Side-chain swaps in a nanobody directed at a Streptomyces NUDIX hydrolase

The target is a NUDIX hydrolase from Streptomyces, or possibly one domain of it. The binder is a nanobody of 124 residues.

Target sequence: MVYLVCFDDLHRMGLVQYSPGLMSLPMGACAPGESYRAAACRLAAGLAFRFGGTVARLDGVSPGDGAHRKARLFTMHVEGGPWPSQLWLPWRQALGEVAHLGIPEFEPFLEGYLEGWIPDGWITLTSDRRN

Starting nanobody: QVQLQESGGGLVQPGGSLRLSCAASGRGFSFYAMGWFRQAPGKGREFVASISRTGRRTDYTDSVKGRFTISRDNAKNTMYLQMNNLKPEDTATYYCARIKRGDLSRDESEYDHWGQGTQVTVSS

Computed backbone of the complex, before any changes:
């Protein structure tokens, strides 16, 4: 599973509307033989974007349904493309809208990323932070 | 391809004020921390102030603390330096610069793009 954490130049997050009252991150499964990065590029097709340089690993039991989740969150800086303006939210508001995804430590991740505290590369998001 | 352009320099009397602007071209301004440096004739370039990507955190060299205020407007791709209570020792060419990546730094080597500079002269 790939999730896209899309930011615009004002640090708003881009969401997808599934139904009235239900928003989520852009997401999708990898096709057979498709890498996580290739799936991220496919999901972002039509956007003018750059990768943000951080990929977060999210593996474990989903809090909602108890299913095992093997996911990667790709940060992206969106510079253009078709995205409805009403689906760009201030990132703290967007965090509330996607709380159902059960991403552990998502708020400190988003804050640290936007402040520049998180280096480029891979990190792991876990409910039990050690070091 | 980023270009930085300073403006707002000039001649001012001691105790006066100036506001410098740094306009950034290109995309992604809000994803970089920024800074101001200055260079007086015959001296090295010195750190003045820096500002985080969000504008929430700032750093100042001691000699300007309380007199200068760094700010940014990410919607306008512009950084500012408000200089109050100017002194003759503030006379220098002022440069805006972009941090390569990461957070605030006083270290000149962490900056990868520089403006052309704007002259500030404080004299009676």
């Amino acid at each position: 599973m790939v999730y896209l954490v899309c930011f615009d130049d004002l640090h708003r997050m881009g969401l997808v509307q599934y139904s009235p009252g239900l928003m989520s991150l852009p997401m999708g499964a990898c096709a057979p033989g498709e890498s996580y990065r290739a799936a991220a590029c496919r999901l972002a097709a039509g956007l003018a974007f750059r990768f943000g340089g951080t990929v977060a690993r999210l593996d474990g039991v989903s809090p909602g349904d108890g299913a095992h989740r093997k996911a990667r969150l790709f940060t992206m800086h969106v510079e253009g493309g078709p995205w409805p303006s009403q689906l760009w939210l201030p990132w703290r508001q967007a965090l509330g809208e996607v709380a159902h995804l059960g991403i552990p430590e998502f708020e400190p991740f988003l804050e640290g990323y936007l402040e520049g505290w998180i280096p480029d590369g891979w990190i792991t998001l876990t409910s039990d932070r050690r070091n | 391809q980023v270009q930085l352009q300073e403006s707002g320099g000039g001649l001012v009397q001691p105790g006066g004020s100036l506001r410098l602007s740094c306009a950034a071209s290109g995309r992604g301004f809000s994803f970089y921390a920024m800074g101001w440096f200055r260079q007086a004739p015959g001296k090295g370039r010195e750190f003045v102030a820096s500002i985080s990507r969000t504008g929430r955190r700032t750093d100042y060299t001691d000699s300007v603390k309380g007199r200068f205020t760094i700010s940014r407007d990410n919607a306008k791709n512009t950084m500012y330096l408000q200089m109050n209570n100017l002194k003759p020792e503030d006379t220098a060419t002022y440069y805006c610069a972009r941090i390569k990546r990461g957070d605030l730094s006083r270290d000149e080597s962490e900056y990868d793009h520089w403006g052309q500079g704007t002259q500030v002269t404080v004299s009676s």

The site on the target has two parts. One is formed by the strand residues F7, D8, H11, R50, H77, E79 and G80, with the loop residue D9. The other runs from helical Y113, L114 and E115 into a loop of G116, W117, I118, P119 and D120. The nanobody's CDR1 faces mainly the strands, while CDR2 and CDR3 face the helix and loop. Numbering is sequential along each chain and follows no antibody scheme.

All structures and effects come from a predictive model, and none is confirmed by experiment. Each mutant is made from and compared with the reference, meaning the best design so far.

Mutant 1. The CDR2 swap R53V is predicted to be severely damaging. In the reference, the arginine hydrogen-bonds to the backbone of target Y113 and lies against target G116. Valine is much shorter and has no side-chain donor, so the loss of that backbone contact is a plausible cause. The model finds no reliable placement for the mutant.

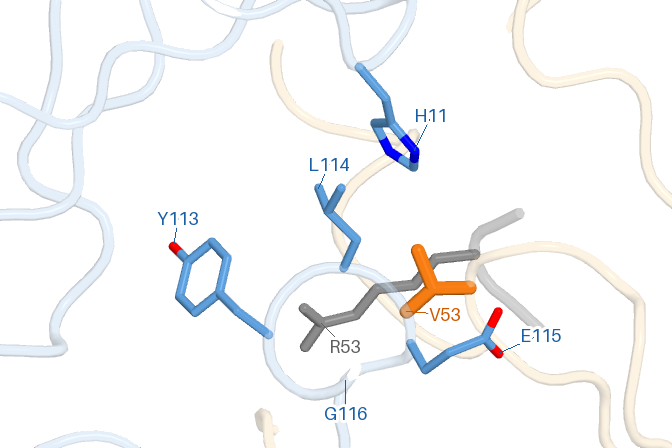
R53V beside target Y113, L114 and G116, with the old side chain in gray, the new one in orange and target residues in blue. These views use one predicted model apiece and draw its polar contacts as dashes; a bond that most other predictions lack is treated as absent in the text.

Mutant 2. With G28P, F31G and R56P together, the modelled interface deteriorates sharply, leaving no trustworthy pose. Binder G28 only grazes target D9, but binder F31 rests against target F7, D8, H11 and H77, and binder R56 forms salt bridges with target E111 and E115. The swaps remove both the ring and the charge, and the prolines may also reshape their loops. These effects cannot be separated.

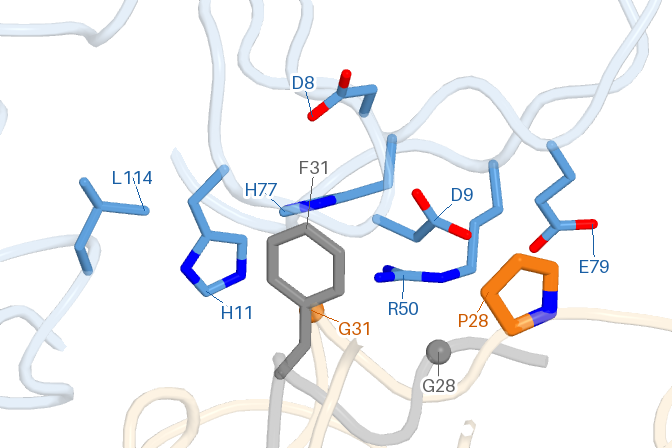
F31G and G28P, with target D8, D9, H11 and H77.

Mutant 3. Combining G28S, Y32I and D103E makes the nanobody far less likely to bind, by the model. Binder G28 and Y32 merely brush target D9 and R50, respectively, whereas binder D103 leans on target W117 and hydrogen-bonds to it. Glutamate keeps the charge but carries it farther out. With no dependable structure for the mutant, the contacts do not reveal which swap is responsible.

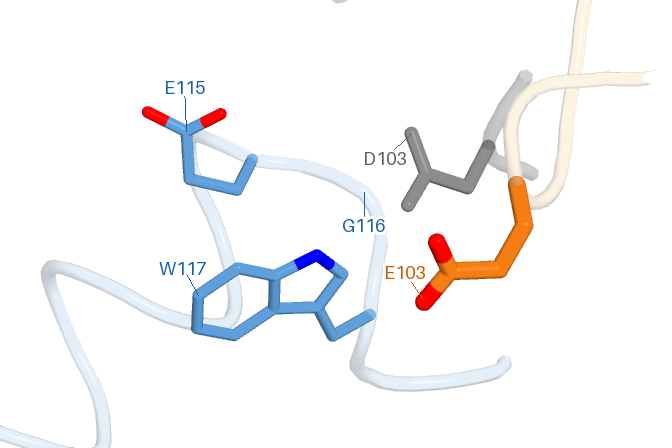
D103E, with target E115, G116 and W117.

Mutant 4. S30V, in CDR1, is predicted to weaken binding greatly. The serine hydrogen-bonds to the backbone of target D9 and sits against target H11, bonding to it through both side chain and main chain. Valine removes the hydroxyl and brings a branched, nonpolar group into this polar spot. Either change could explain why the model can no longer place the binder with confidence.

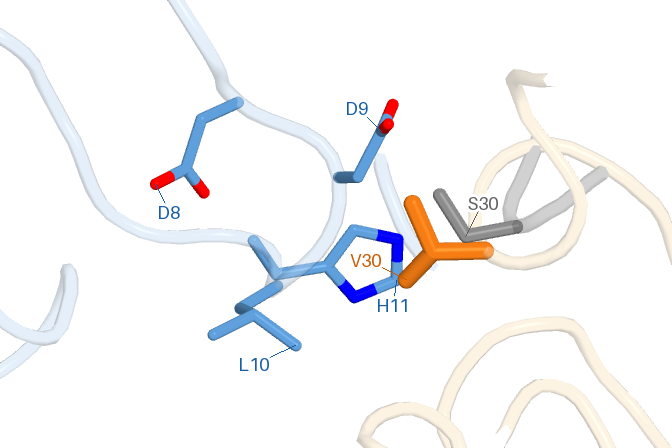
S30V, with target D8, D9 and H11.

Mutant 5. Y32F, S52A and T54I are together predicted to be highly damaging, and the pose becomes uncertain. Each swap deletes a hydroxyl. Binder Y32 and S52 make only marginal contact with target R50 and E115, respectively, but binder T54 both touches and hydrogen-bonds to target E115. That makes T54I a natural suspect, though it is not tested alone.

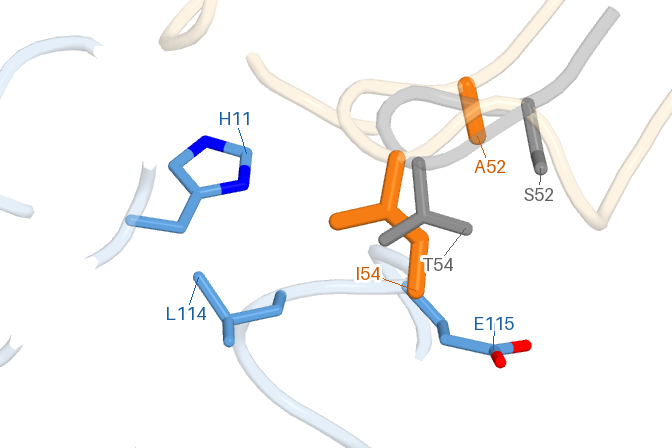
T54I and S52A, with target H11, L114 and E115.

Mutant 6. On introducing F31T, R53K and R57N, predicted binding weakens steeply. Threonine offers the target's strands less surface than phenylalanine, and lysine may not reproduce arginine's bond to the backbone of target Y113. Binder R57 pairs with the charge of target E115, bonds to its backbone and lies against target W117, a combination that short, neutral asparagine is unlikely to match. No credible pose emerges to show which loss matters most.

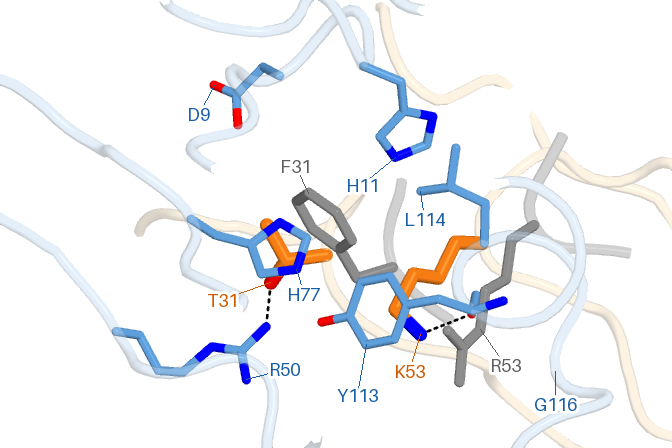
F31T and R53K, with target H11, H77, Y113 and G116.

Mutant 7. Under the single swap T54N, the modelled interface deteriorates drastically. Asparagine could in principle replace threonine's hydrogen bond to target E115, yet the mutant has no well-defined pose. Polarity alone therefore seems insufficient, and threonine's compact shape and hydroxyl position probably count.

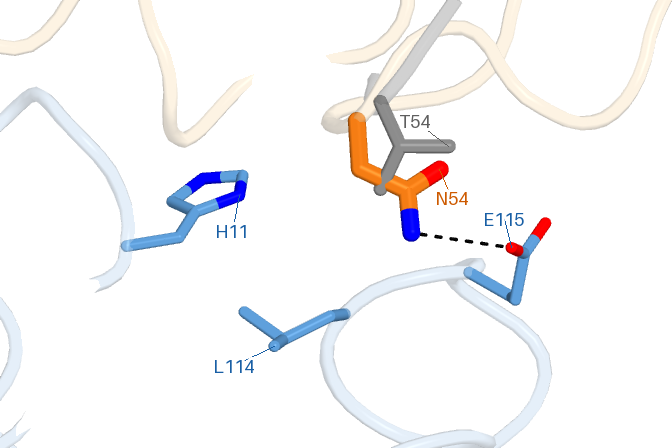
T54N, with target H11, L114 and E115.

Mutant 8. S30T is predicted to be very damaging. Threonine retains the hydroxyl that serine presents to target D9 and H11 and adds only a methyl group, but the binder's placement again becomes unreliable. Threonine and valine both branch at the beta carbon, which suggests that bulk close to the main chain disturbs the contact or the shape of CDR1.

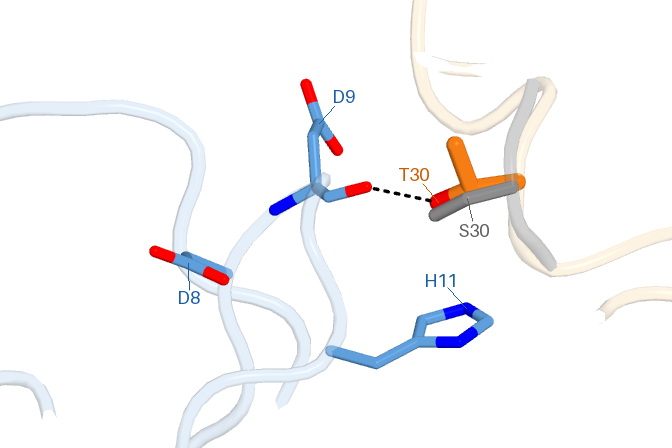
S30T, with target D8, D9 and H11.

Mutant 9. By the model, T54R leaves the nanobody less likely to bind, though the drop is smaller than with asparagine. A positive charge near target E111 and E115 might partly offset the loss of threonine's close fit against E115. This remains a conjecture, because the mutant's pose is too uncertain to interpret.

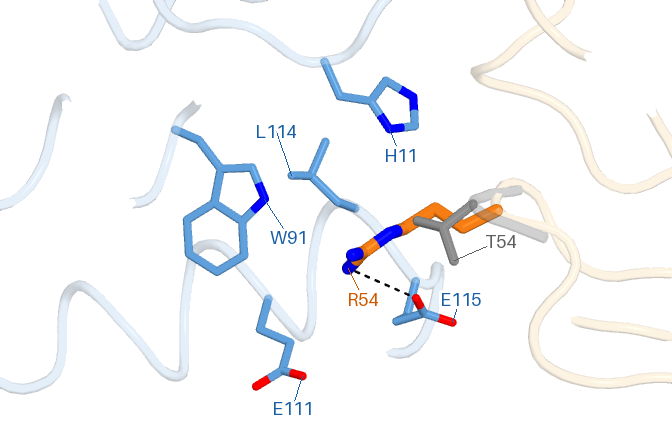
T54R, with target E111, L114 and E115.

Mutant 10. G28R is predicted to weaken binding, so the starting design remains the reference. The glycine hardly meets target D9 and the mutant yields no reliable complex, so contacts do not explain the result. Glycine may permit a loop conformation that other residues resist, an idea compatible with the proline and serine of mutants 2 and 3.

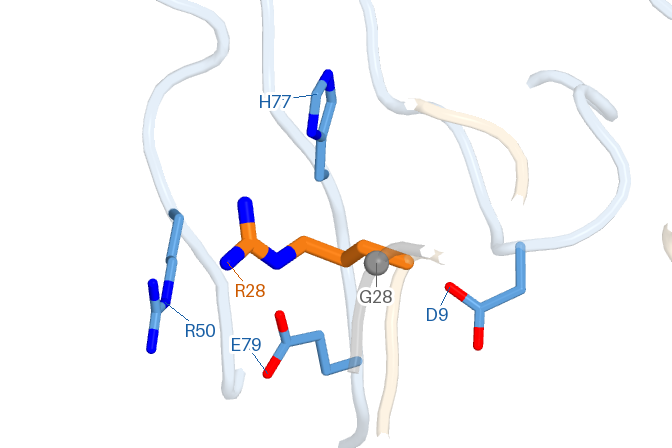
G28R, with target D9, R50, H77 and E79.

Mutant 11. D103R, a charge reversal in CDR3, is predicted to be advantageous and is carried into the new reference. The aspartate's hydrogen bond to target W117 gives way to an arginine lying along target W117 and P119. Its long side chain probably suits these ring surfaces, and its charge may suit the neighborhood of target D120. Elsewhere, binder Y32 and S52 gain hydrogen bonds to target R50 and E115, respectively. Binder S30 loses its side-chain bond to target H11, and binder F31 leaves target F7 and H11, so the gain may not be purely local.

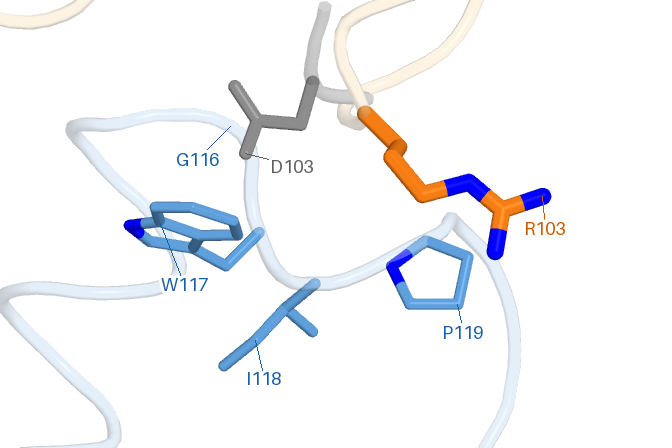
D103R, with the old binder laid onto the new pose beside target W117, I118 and P119.

Mutant 12. With F31L, A33L and R101G, the modelled interface improves, and all three swaps join the reference. Binder F31, by now against target D8, D9, H77 and E79, becomes a leucine touching target R50, G52 and H77. Binder L33 reaches target G116, where alanine has no steady contact, while binder G101 gives up most of the arginine's contact with target D120. In addition, binder R27 gains a salt bridge and binder G28 a backbone hydrogen bond to target E79, and the main chains of binder R53 and target L114 bond together. Binder S30 loses its bond to the backbone of target D9. Better nonpolar fit is a reasonable explanation, but no single swap can take the credit.

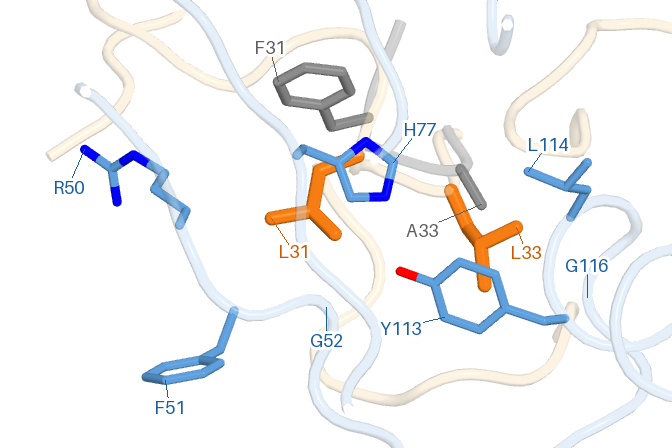
F31L and A33L, with target R50, G52, H77 and G116.

Mutant 13. The set S30Y, R103L and L104M is predicted to be damaging and is not kept. The tyrosine spreads over target D8, D9, H11 and H77 and bonds to the backbone of target V78, but serine's hydrogen bond to target D9 disappears. Binder L103 still covers target W117, I118 and P119, without arginine's charge or the bond it makes in this reference to the W117 backbone. Binder M104 preserves the main-chain bond to target G116. The polar losses may outweigh the broader packing, as may a new approach of binder R56 to the similarly charged target R92.

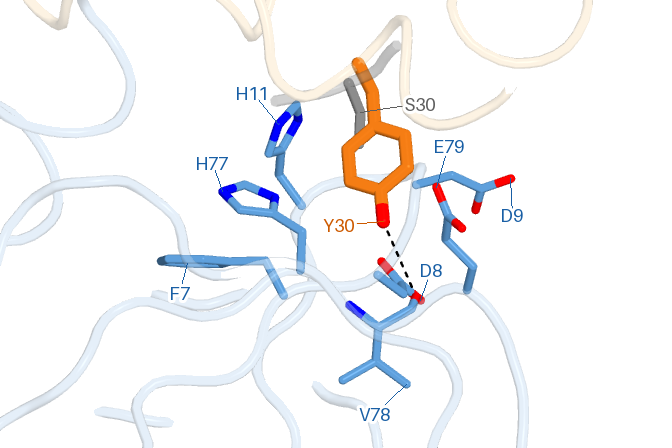
S30Y, with target D8, D9, H11, H77 and V78.

Mutant 14. R56H is predicted to be tolerated, with essentially no change, and the reference keeps its arginine. The salt bridge to target E115 dwindles to a glancing contact, while binder R103 gains contact with target G116. This bridge appears dispensable, perhaps because other CDR2 residues already engage the same glutamate.

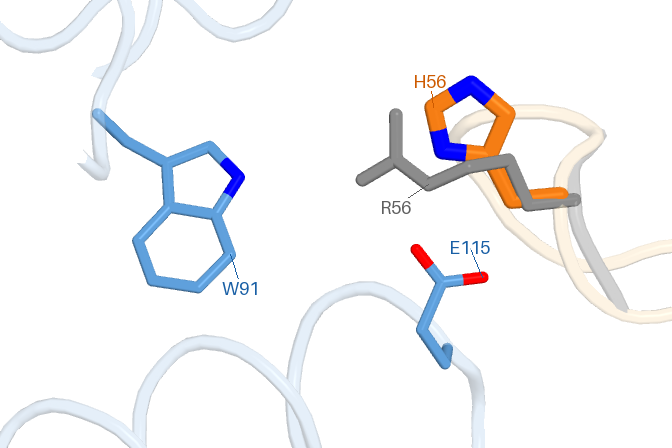
R56H, with target W91 and E115.

Mutant 15. L31M is predicted to strengthen binding, and the mutant becomes the reference. The side chain keeps its contact with target H77 but exchanges target R50 and G52 for the hydrophobic F7 and L114. Unbranched, flexible methionine seems able to reach nonpolar surface that leucine misses. Binder S30 also regains its bond to the backbone of target D9. The gain comes although binder R27 trades its salt bridge with target E79 for a bond to that residue's backbone, binder G28 loses its bond there, and binder R98 nears the positive target R50.

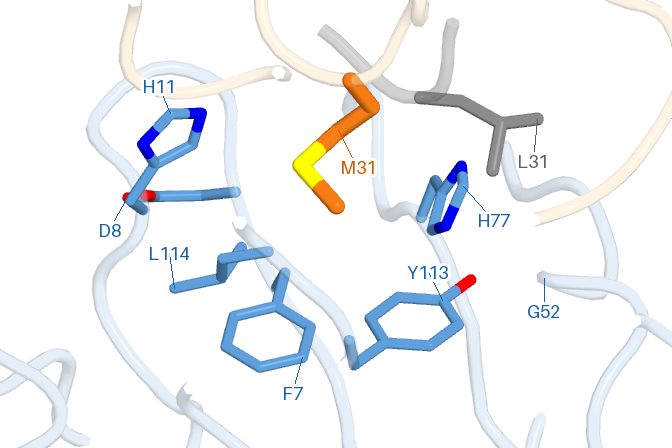
L31M, with target F7, G52, H77 and L114.

Mutant 16. G101E leaves the modelled interface about as good as before, and the reference stands. The glutamate finds new contact with target G52 and G53 but places its charge near target D120. Binder G102 loses its backbone bond to that aspartate, and binder S30 gains packing against target H11 as binder T54 loses it. Gains and costs plausibly cancel.

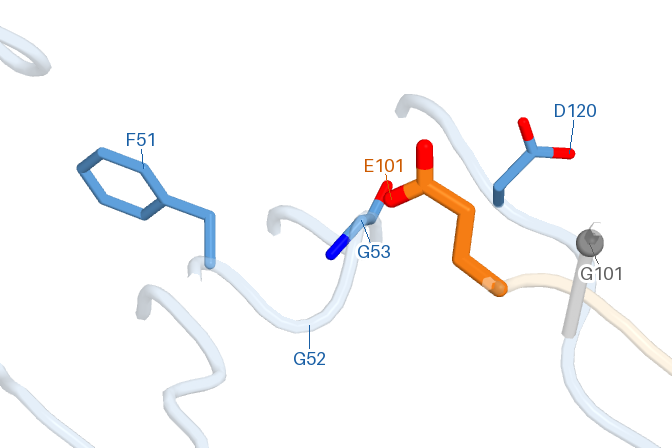
G101E, with target G52, G53 and D120.

The best design overall is mutant 15, which differs from the start by F31M, A33L, R101G and D103R. Its interface is modelled with confidence, and it is predicted to be far more likely to bind than the starting nanobody.

Final nanobody: QVQLQESGGGLVQPGGSLRLSCAASGRGFSMYLMGWFRQAPGKGREFVASISRTGRRTDYTDSVKGRFTISRDNAKNTMYLQMNNLKPEDTATYYCARIKGGRLSRDESEYDHWGQGTQVTVSS

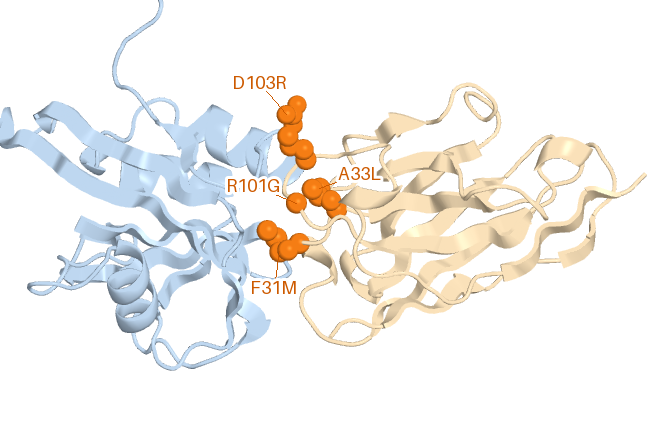
The whole final complex, with the target in pale blue, the binder in pale orange and the side chains that differ from the start as orange spheres.

Against the target's strands, the predictions favor a small, unbranched serine at binder position 30 for target D9 and H11, and a flexible hydrophobic residue at 31, with methionine the best tried, for target F7, H77 and L114. At the helix, they favor binder R53 against the backbone of target Y113 and binder T54 against target E115, accompanied by binder S52 and R57. Along the target's W117 to P119 stretch, they prefer arginine to aspartate at binder position 103. Binder L33, over target G116, and binder G101 belong to the favored combination, although their separate contributions are unknown.

Binder positions 56 and 101 show some latitude, accepting histidine and glutamate, respectively. The predictions argue against beta-branched residues at binder position 30, valine at 53, and replacing binder G28 or T54. At positions 30 and 54, even a modest polar swap is heavily disfavored, so the side chain apparently needs the appropriate shape as well as a hydrogen-bonding group.